# Side-chain recognition at a conjugative DNA transfer protein

The target is a type IV secretory system conjugative DNA transfer family protein from Enterobacteriaceae.

Target sequence: MTGFRGGKAERAKEIRAALENQRSNLDYMYSFQPLISSEGYLPPVIAEAKDVAHITNEQIRTANRAYDIVVPARFVSNPPTWKSYLLTGLMAQRIELPEPAAMPKDGKQRDIWKKAVALGWSDGRQKADEIFTANFNRLTRDYTGMLRYSTLLQQGMIKAPVITQQQQTVTGDKNRLMLGDKTKRMKQQAEFDINKRSWKPTIR

Starting minibinder: MSKEEEKRKRREEEDKQLEQFYDEIEKYENIFLRFLNGPDDDFSEEELDKFLRAFDRLMEFLKEMILEQ

Computed backbone of the complex, before any changes:
């Protein structure tokens, strides 16, 4: 246990340092601000699959391309950053020392303990790499999926979320006065538009 | 060749590869930002595919660089 947490924490530290060395590249590649709508929502994440086939004992169904909304649009206060994605589960963690009673008592126990710590250390490092890989894959999926939404929206193949807004000139109570109180609600999520008349003509 | 010279050479090769990836991506980097600002009649599905492939290759390279540190 101690070796695992130690190995994970040290590898997480190495990963954080490596990420800082790549800060400029990551800032350049993963800019979410341009994707935030004027209404303040983050676009949905669209997944694409090409040459799709679904085969049962009774039918074969194929498509050249399929799109799915895998994460719906949502309001955000701040754009996501690559840091919020990649550092999930990899932040600094305090390493606790073993209790004195758990320490090895003789040379044979010491050798067993050293081997267990070394194995745990290696496992901990591997876990940190797995967490980072999953975080990186999720970041890439989400970012490219939001780019894909923008394309489908431009083509008329998807409808933007329907946003309603209520505004009251004055609200509050005896202890608080709010001027221009405004509430935005996502009345309808983004949804595909299967009516081809809405689609932008393709120029060949 | 010393270990320090090998590290320096590897870093130089990595920097060169990064530059090549960025040059490729730069051709397509604003395709989606243009669409975020309004309609664009010049949209190409092929350019989207090229951008996403270049983006994926760069991201895989960066991921491997980070894990190898």
């Amino acid at each position: 246990m101690t070796g695992f947490r130690g190995g994970k924490a040290e590898r997480a530290k190495e990963i954080r340092a490596a990420l800082e060395n790549q800060r400029s590249n990551l800032d350049y590649m993963y800019s979410f601000q341009p994707l935030i709508s004027s209404e303040g929502y983050l676009p949905p994440v669209i997944a694409e699959a090409k040459d799709v086939a679904h085969i049962t004992n009774e039918q074969i169904r194929t498509a050249n391309r399929a799109y799915d909304i895998v994460v719906p649009a949502r309001f955000v206060s701040n754009p996501p950053t690559w840091k919020s994605y990649l550092l999930t589960g990899l932040m600094a963690q305090r390493i606790e020392l073993p209790e004195p009673a758990a320490m090895p008592k003789d040379g044979k126990q010491r050798d067993i303990w050293k081997k267990a710590v070394a194995l745990g250390w290696s496992d901990g490092r591997q876990k940190a790499d797995e967490i980072f890989t999953a975080n990186f894959n999720r970041l890439t999926r989400d970012y490219t999926g939001m780019l894909r939404y923008s394309t489908l929206l431009q083509q008329g193949m998807i409808k933007a979320p329907v946003i309603t807004q209520q505004q009251q000139t004055v609200t509050g109570d005896k202890n608080r006065l709010m001027l221009g109180d405004k509430t935005k609600r996502m009345k309808q999520q983004a949804e595909f538009d299967i009516n081809k008349r809405s689609w932008k003509p393709t120029i060949r | 060749m010393s270990k320090e010279e090998e590290k320096r050479k590897r870093r130089e090769e990595e920097d060169k590869q990064l530059e090549q990836f960025y040059d490729e991506i730069e051709k397509y980097e604003n395709i989606f930002l243009r669409f975020l600002n309004g309609p664009d009649d010049d949209f190409s599905e092929e350019e989207l595919d090229k951008f996403l492939r270049a983006f994926d290759r760069l991201m895989e390279f960066l991921k491997e660089m980070i894990l190898e540190q």

All structures described here, and every gain, loss or tie in binding, are computed rather than measured.

## The loop and the two helices

In the D40M+F51L+M65L candidate, the bond with the target is predicted to be weaker than in the running best, the starting design. In the binder's loop, M40 makes a backbone hydrogen bond to target Q154, which aspartate only grazed. On helix 2, L51 and L65 close up against target L147 and Q22. However, binder Y22 and F55 lose their packing on target N25 and Y30, so the new contacts may come at the expense of established ones.

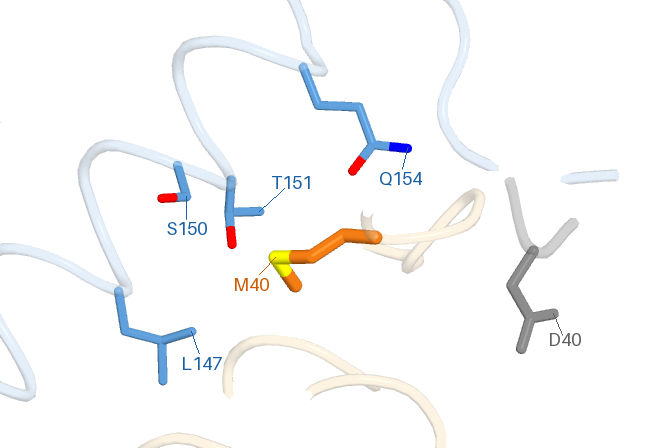
D40M near target L147, S150, T151 and Q154, with the old binder laid onto the new pose; in close-ups, old side chains are gray, new ones orange and target residues blue. Here and below, any dashes link polar atoms that lie close in one sampled model; the text follows the consensus of the predictions, so the two can differ.

With L36E+F55L+L58M, the modelled interface is likely about equal to that of the running best. On helix 1, E36 trades leucine's contact with target P34 for hydrogen bonds to target S38. On helix 2, L55 keeps target M29 but gives up Y30, Y143 and T144, while M58 rests on M29 as leucine did. Polar gains may offset lost packing, and the starting design stays.

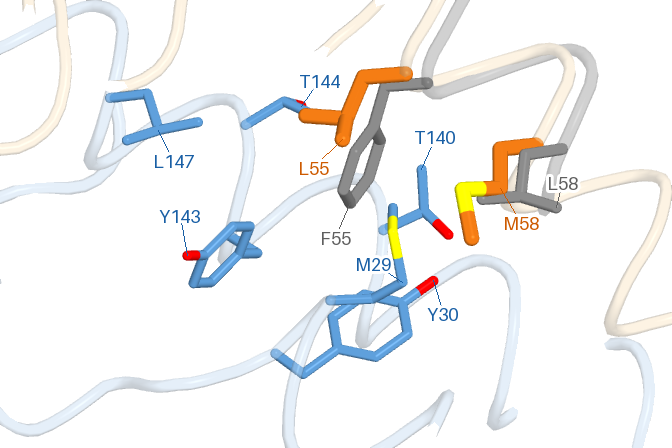
F55L and L58M beside target M29, Y30, T140, Y143, T144 and L147.

Once E29Y+L58F+L67R is in the sequence, predicted affinity is far lower, and no reliable bound arrangement emerges. Originally, binder E29 hydrogen-bonds to target Y28, L58 touches target M29, and L67, at the end of helix 2, lies against target D129 and F132. Added bulk or the new charge could be responsible.

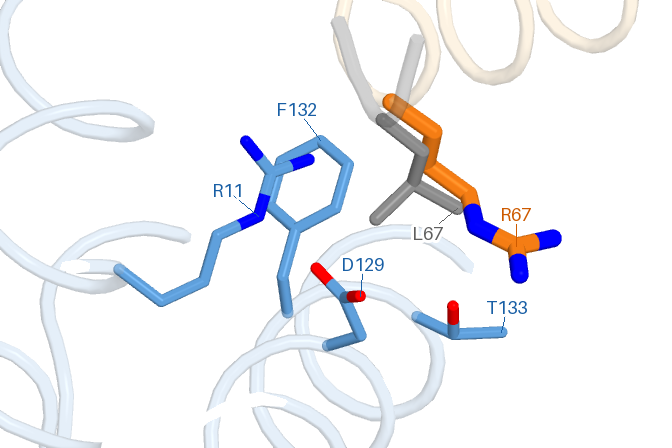
L67R with target R11, D129, F132 and T133.

Computed binding after E45Q is about the same. This helix 2 substitution removes a salt bridge to target R65, but also a close approach to the like-charged target E48. Glutamine still leans on R65, and binder D42 pairs with target K200. The electrostatic changes plausibly cancel, and E45 is retained.

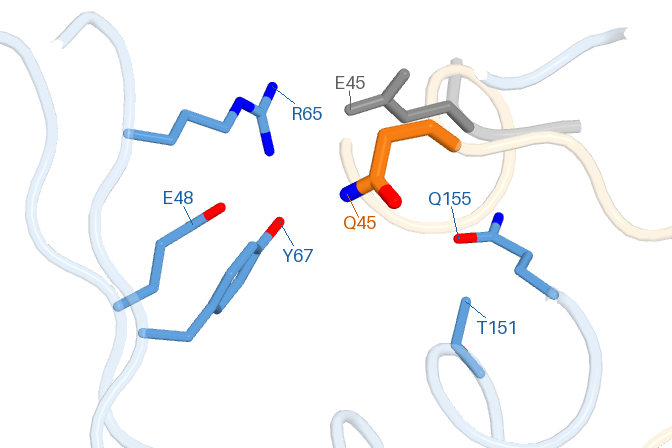
E45Q among target E48, R65, Y67, T151 and Q155.

## The face around target M29 and Y143

For predicted binding to the target, F32H is neutral. Phenylalanine on helix 1 lies against target L147, whereas histidine, a smaller ring with polar nitrogens, hydrogen-bonds to target Y143. The exchange appears even, so the running best is unchanged.

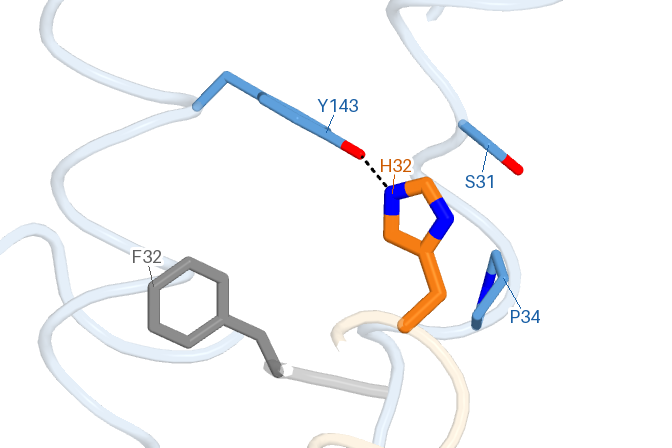
F32H near target S31, P34 and Y143, with the old binder laid onto the new pose.

In the Y22V+E29I+M59F candidate, the binder's modelled hold on the target is weaker. V22 and I29 on helix 1 both touch target Y28, but cannot make the hydrogen bonds that their predecessors made to target N25 and Y28. On helix 2, F59 leaves target M29 and F136 for T140, Y143 and T144, while binder F55 loses target Y30 and T144. The two rings may be competing for one surface, though the lost hydrogen bonds could matter as much.

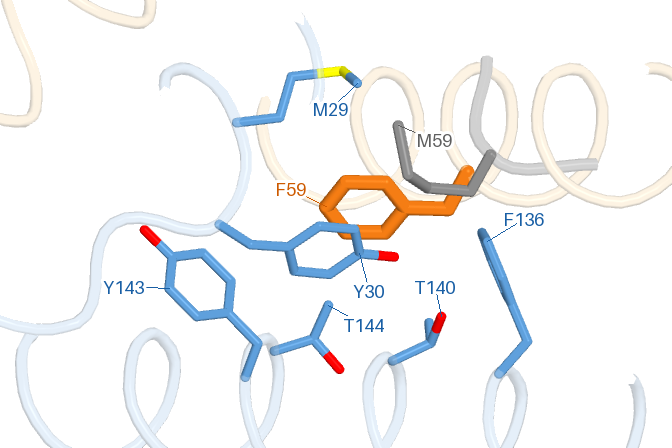
M59F with target M29, Y30, F136, T140, Y143 and T144.

With D40Q+F55H+L67E, the bond with the target is expected to be far weaker than in the running best, and the complex cannot be modelled with confidence. Binder D40 had little contact to lose. The other substitutions put polar groups where F55 covers target M29, Y30, Y143 and T144 and where L67 meets target D129 and F132, making them the likelier causes.

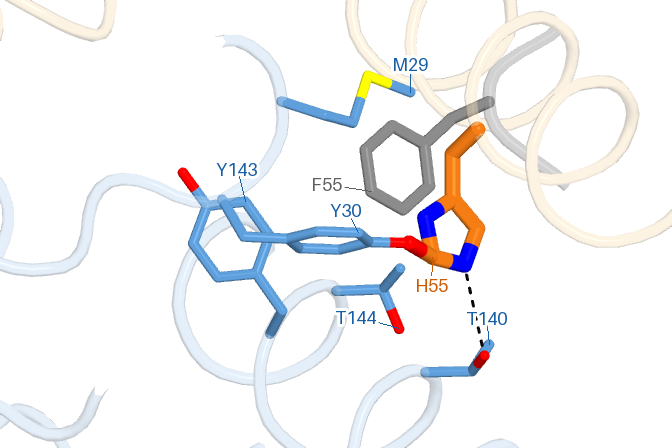
F55H beside target M29, Y30, T140, Y143 and T144.

The modelled interface for F55K is likely on a par with that of the running best. Lysine loses target Y30 and T144, but its long aliphatic stem can lie along target M29 and Y143, and it hydrogen-bonds to the M29 backbone. An aromatic ring seems dispensable here, although the substitution is not adopted.

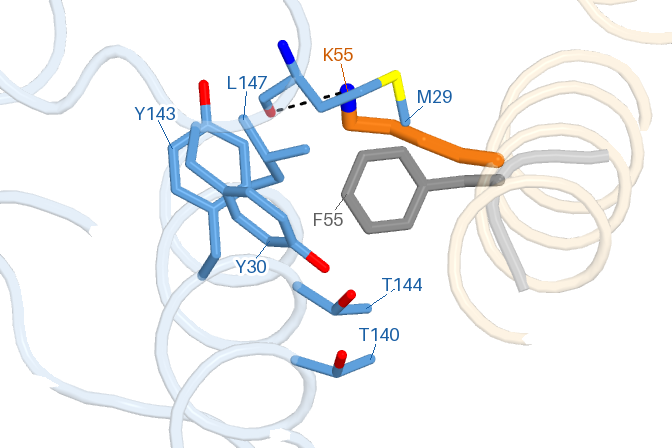
F55K with target M29, Y30, T140, Y143, T144 and L147.

Once Y22W+I25L+F43T is in place, computed affinity is essentially unchanged. The broad W22 ring spreads over target N25, Y28 and M29 but lacks tyrosine's hydrogen bond to N25. L25 touches target M29 just as isoleucine did, and T43 in the loop gives up only a glancing contact with target Q155. The starting design remains the running best.

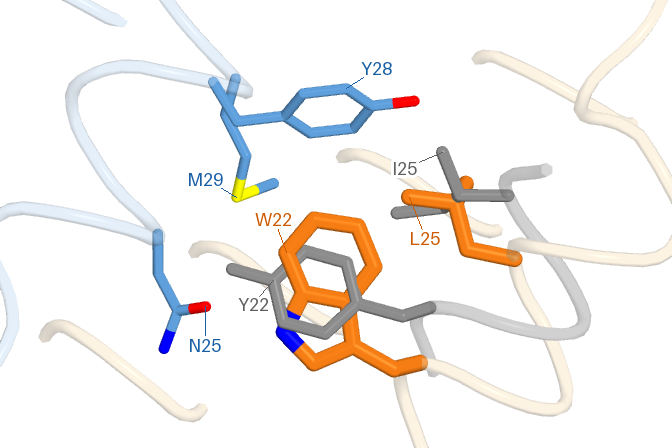
Y22W and I25L against target N25, Y28 and M29.

## The surface around target F132 and F136

Predicted binding after I25F+M59E+K63I is stronger. On helix 1, F25 reaches target Y28 as well as M29. On helix 2, E59 leaves target M29 and Y30, keeps F136, and hydrogen-bonds to target T140 and the N137 backbone. I63 gives up lysine's contacts with target F132 and N137 but sets a nonpolar branch against F136. This mix plausibly suits a surface where aromatic rings adjoin polar groups. No single substitution can be credited, and all three enter the new running best.

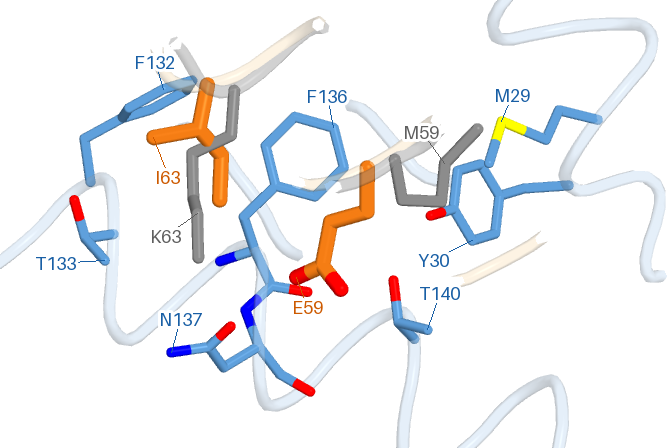
M59E and K63I with target M29, Y30, F132, T133, F136, N137 and T140.

For binding, L52N+L58I+L67I is predicted to be severely detrimental, leaving no trustworthy docked structure. The three helix 2 leucines had touched target T144, M29 and the I15/D129/F132 patch, respectively. Asparagine adds polarity, and isoleucine branches closer to the backbone and favors helices less than leucine does. Any of these differences could disturb the fit.

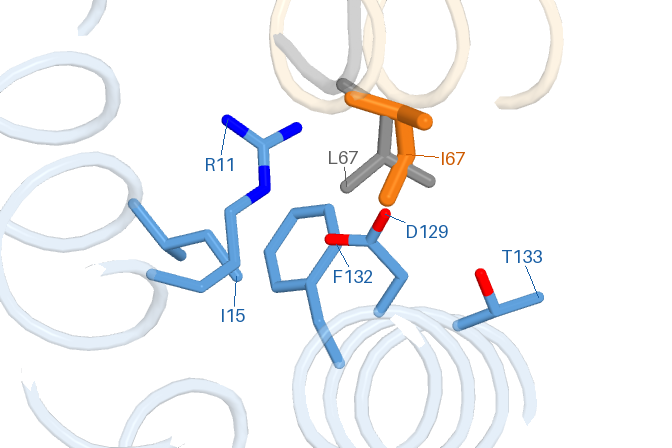
L67I near target R11, I15, D129, F132 and T133.

In the I63S candidate, the binder's predicted hold is weaker. Serine still touches target F136, but offers much less nonpolar surface, and binder E59, one turn away, loses its packing and hydrogen bond with target T140. The larger side chain probably both covers F136 and helps position its neighbor, so I63 stays.

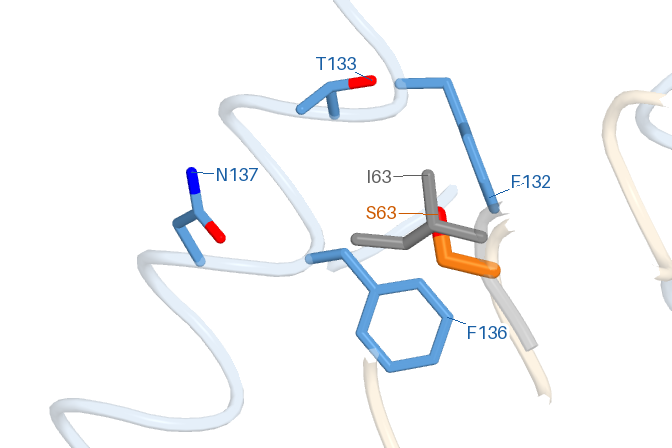
I63S beside target F132, T133, F136 and N137.

With L67E alone, the computed bond with the target is far weaker than in the running best, and the binder finds no dependable placement. Leucine nestles against target I15, D129 and F132, with its backbone hydrogen-bonded to target R11. Glutamate would bring a charge onto nonpolar surface beside the acidic D129. This substitution may therefore be enough to explain the earlier D40Q+F55H+L67E result.

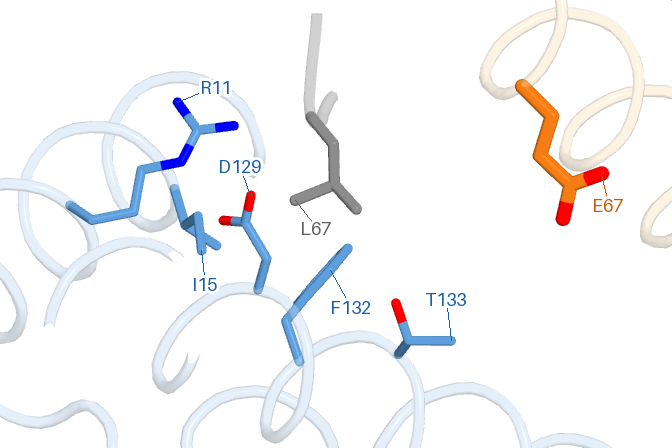
L67E with target R11, I15, D129, F132 and T133, the variant laid onto the earlier design's pose.

## Target Y143, T144 and the flanking contacts

The modelled interface for F32H+D42Q+L52Y is likely better than that of the running best. H32 leaves target L147 and T151 to rest on M29 and hydrogen-bond to Y143. On helix 2, the longer Y52 keeps target T144 and extends to R148, while Q42 in the loop only brushes target Q154 and P201. Binder Y28 also engages target M29 and the backbone of target Y28. Since F32H alone was neutral in the starting design, the gain may depend on its partners or on the changed background. All three are carried forward.

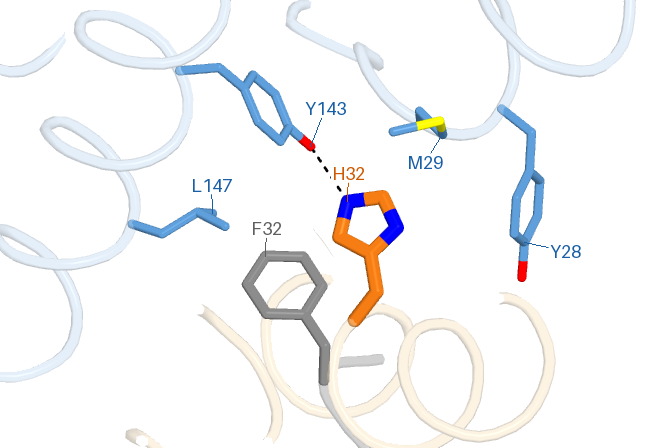
F32H with target Y28, M29, Y143 and L147, the old binder laid onto the new pose.

Once F55L is in the sequence, predicted affinity is higher, and this candidate becomes the running best. Leucine keeps target Y30, T140 and T144 and releases M29 and Y143, while binder F25 gains packing on target N25 and M29. Binder Y28 and E29 lose hydrogen bonds to target Y28, so a tally of contacts does not explain the gain. With binder H32 now on target M29 and Y143, a smaller neighbor may fit better. That could be why F55L helps here, although the earlier candidate containing it only tied.

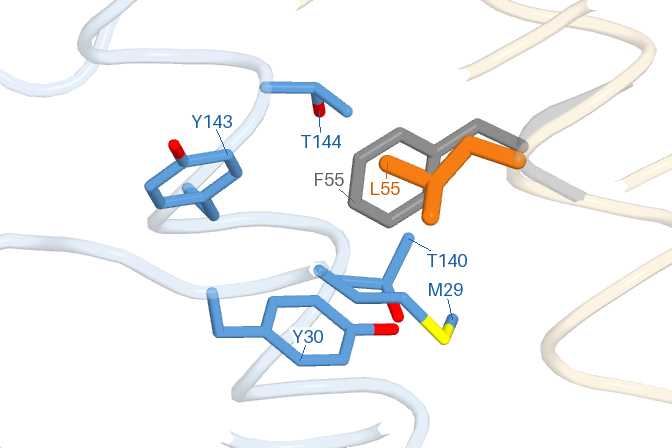
F55L among target M29, Y30, T140, Y143 and T144.

Computed binding after D41G is about the same. Binder residues 40 and 41 both lose their backbone hydrogen bonds to target Q154, perhaps because glycine loosens the loop. These bonds seem to contribute little, and the running best keeps D41.

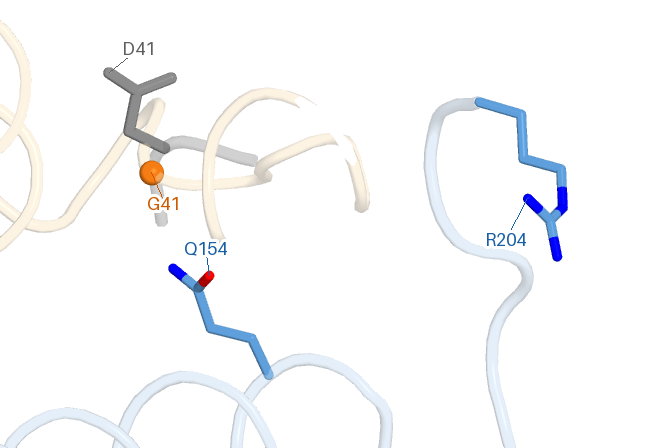
D41G near target Q154 and R204.

For predicted binding, F35M+E59R+I66D is strongly detrimental. M35 on helix 1 preserves the contact with target L147. R59 reverses the charge and loses the hydrogen bond to target T140, though it still touches F136 and T140 and bonds to N137. Near the end of helix 2, D66 keeps target A18 and F132 but loses L19 and Q22. A carboxylate in this largely nonpolar patch is a plausible cause, but its effect cannot be separated from the others.

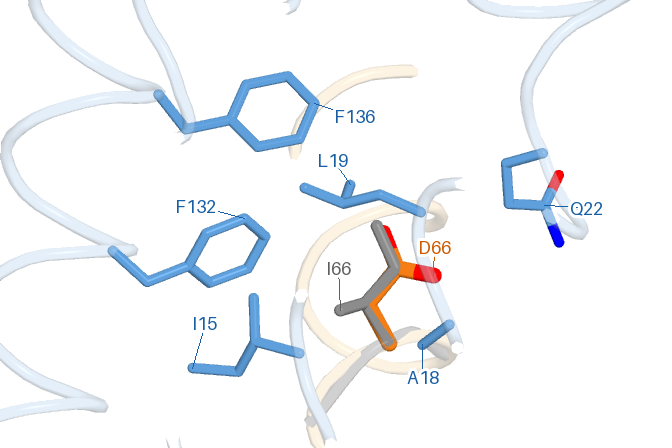
I66D with target I15, A18, L19, Q22, F132 and F136.

## What the target asks of a binder

The best design overall carries I25F+F32H+D42Q+L52Y+F55L+M59E+K63I. It has a confidently modelled interface and is predicted to bind far better than the starting design.

Final sequence: MSKEEEKRKRREEEDKQLEQFYDEFEKYENIHLRFLNGPDDQFSEEELDKFYRALDRLEEFLIEMILEQ

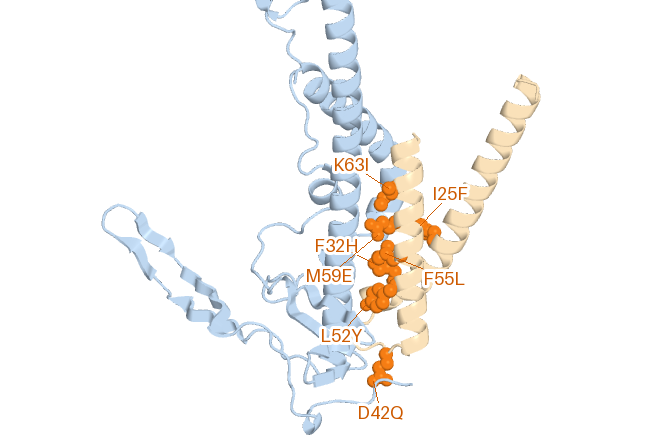
The final complex, with the target pale blue, the binder pale orange and side chains that differ from the start as orange spheres.

The predictions favor nonpolar side chains at the end of binder helix 2: L67 against target I15 and F132, I66 against target A18 and L19, and a substantial residue such as I63 on target F136. They argue against glutamate at 67 and serine at 63. Every candidate that replaces L67 or I66 fares far worse, although only L67E is tested alone.

In the middle of the interface, the predictions favor leucine over phenylalanine at binder position 55, facing target Y30, T140 and T144, at least in the final setting. Around it, the favored binder residues are an aromatic F25 on target Y28 and M29, hydrogen-bonding H32 and E59 at target Y143 and T140, and Y52 on target T144. These are supported as parts of combinations, and candidates with phenylalanine or arginine at 59 do worse.

Binder positions 41 and 45 appear more tolerant. Extra contacts at the edge do not by themselves improve predicted binding, which seems to depend more on side chains that fit together over the target's nonpolar patches and pair with the polar groups beside them.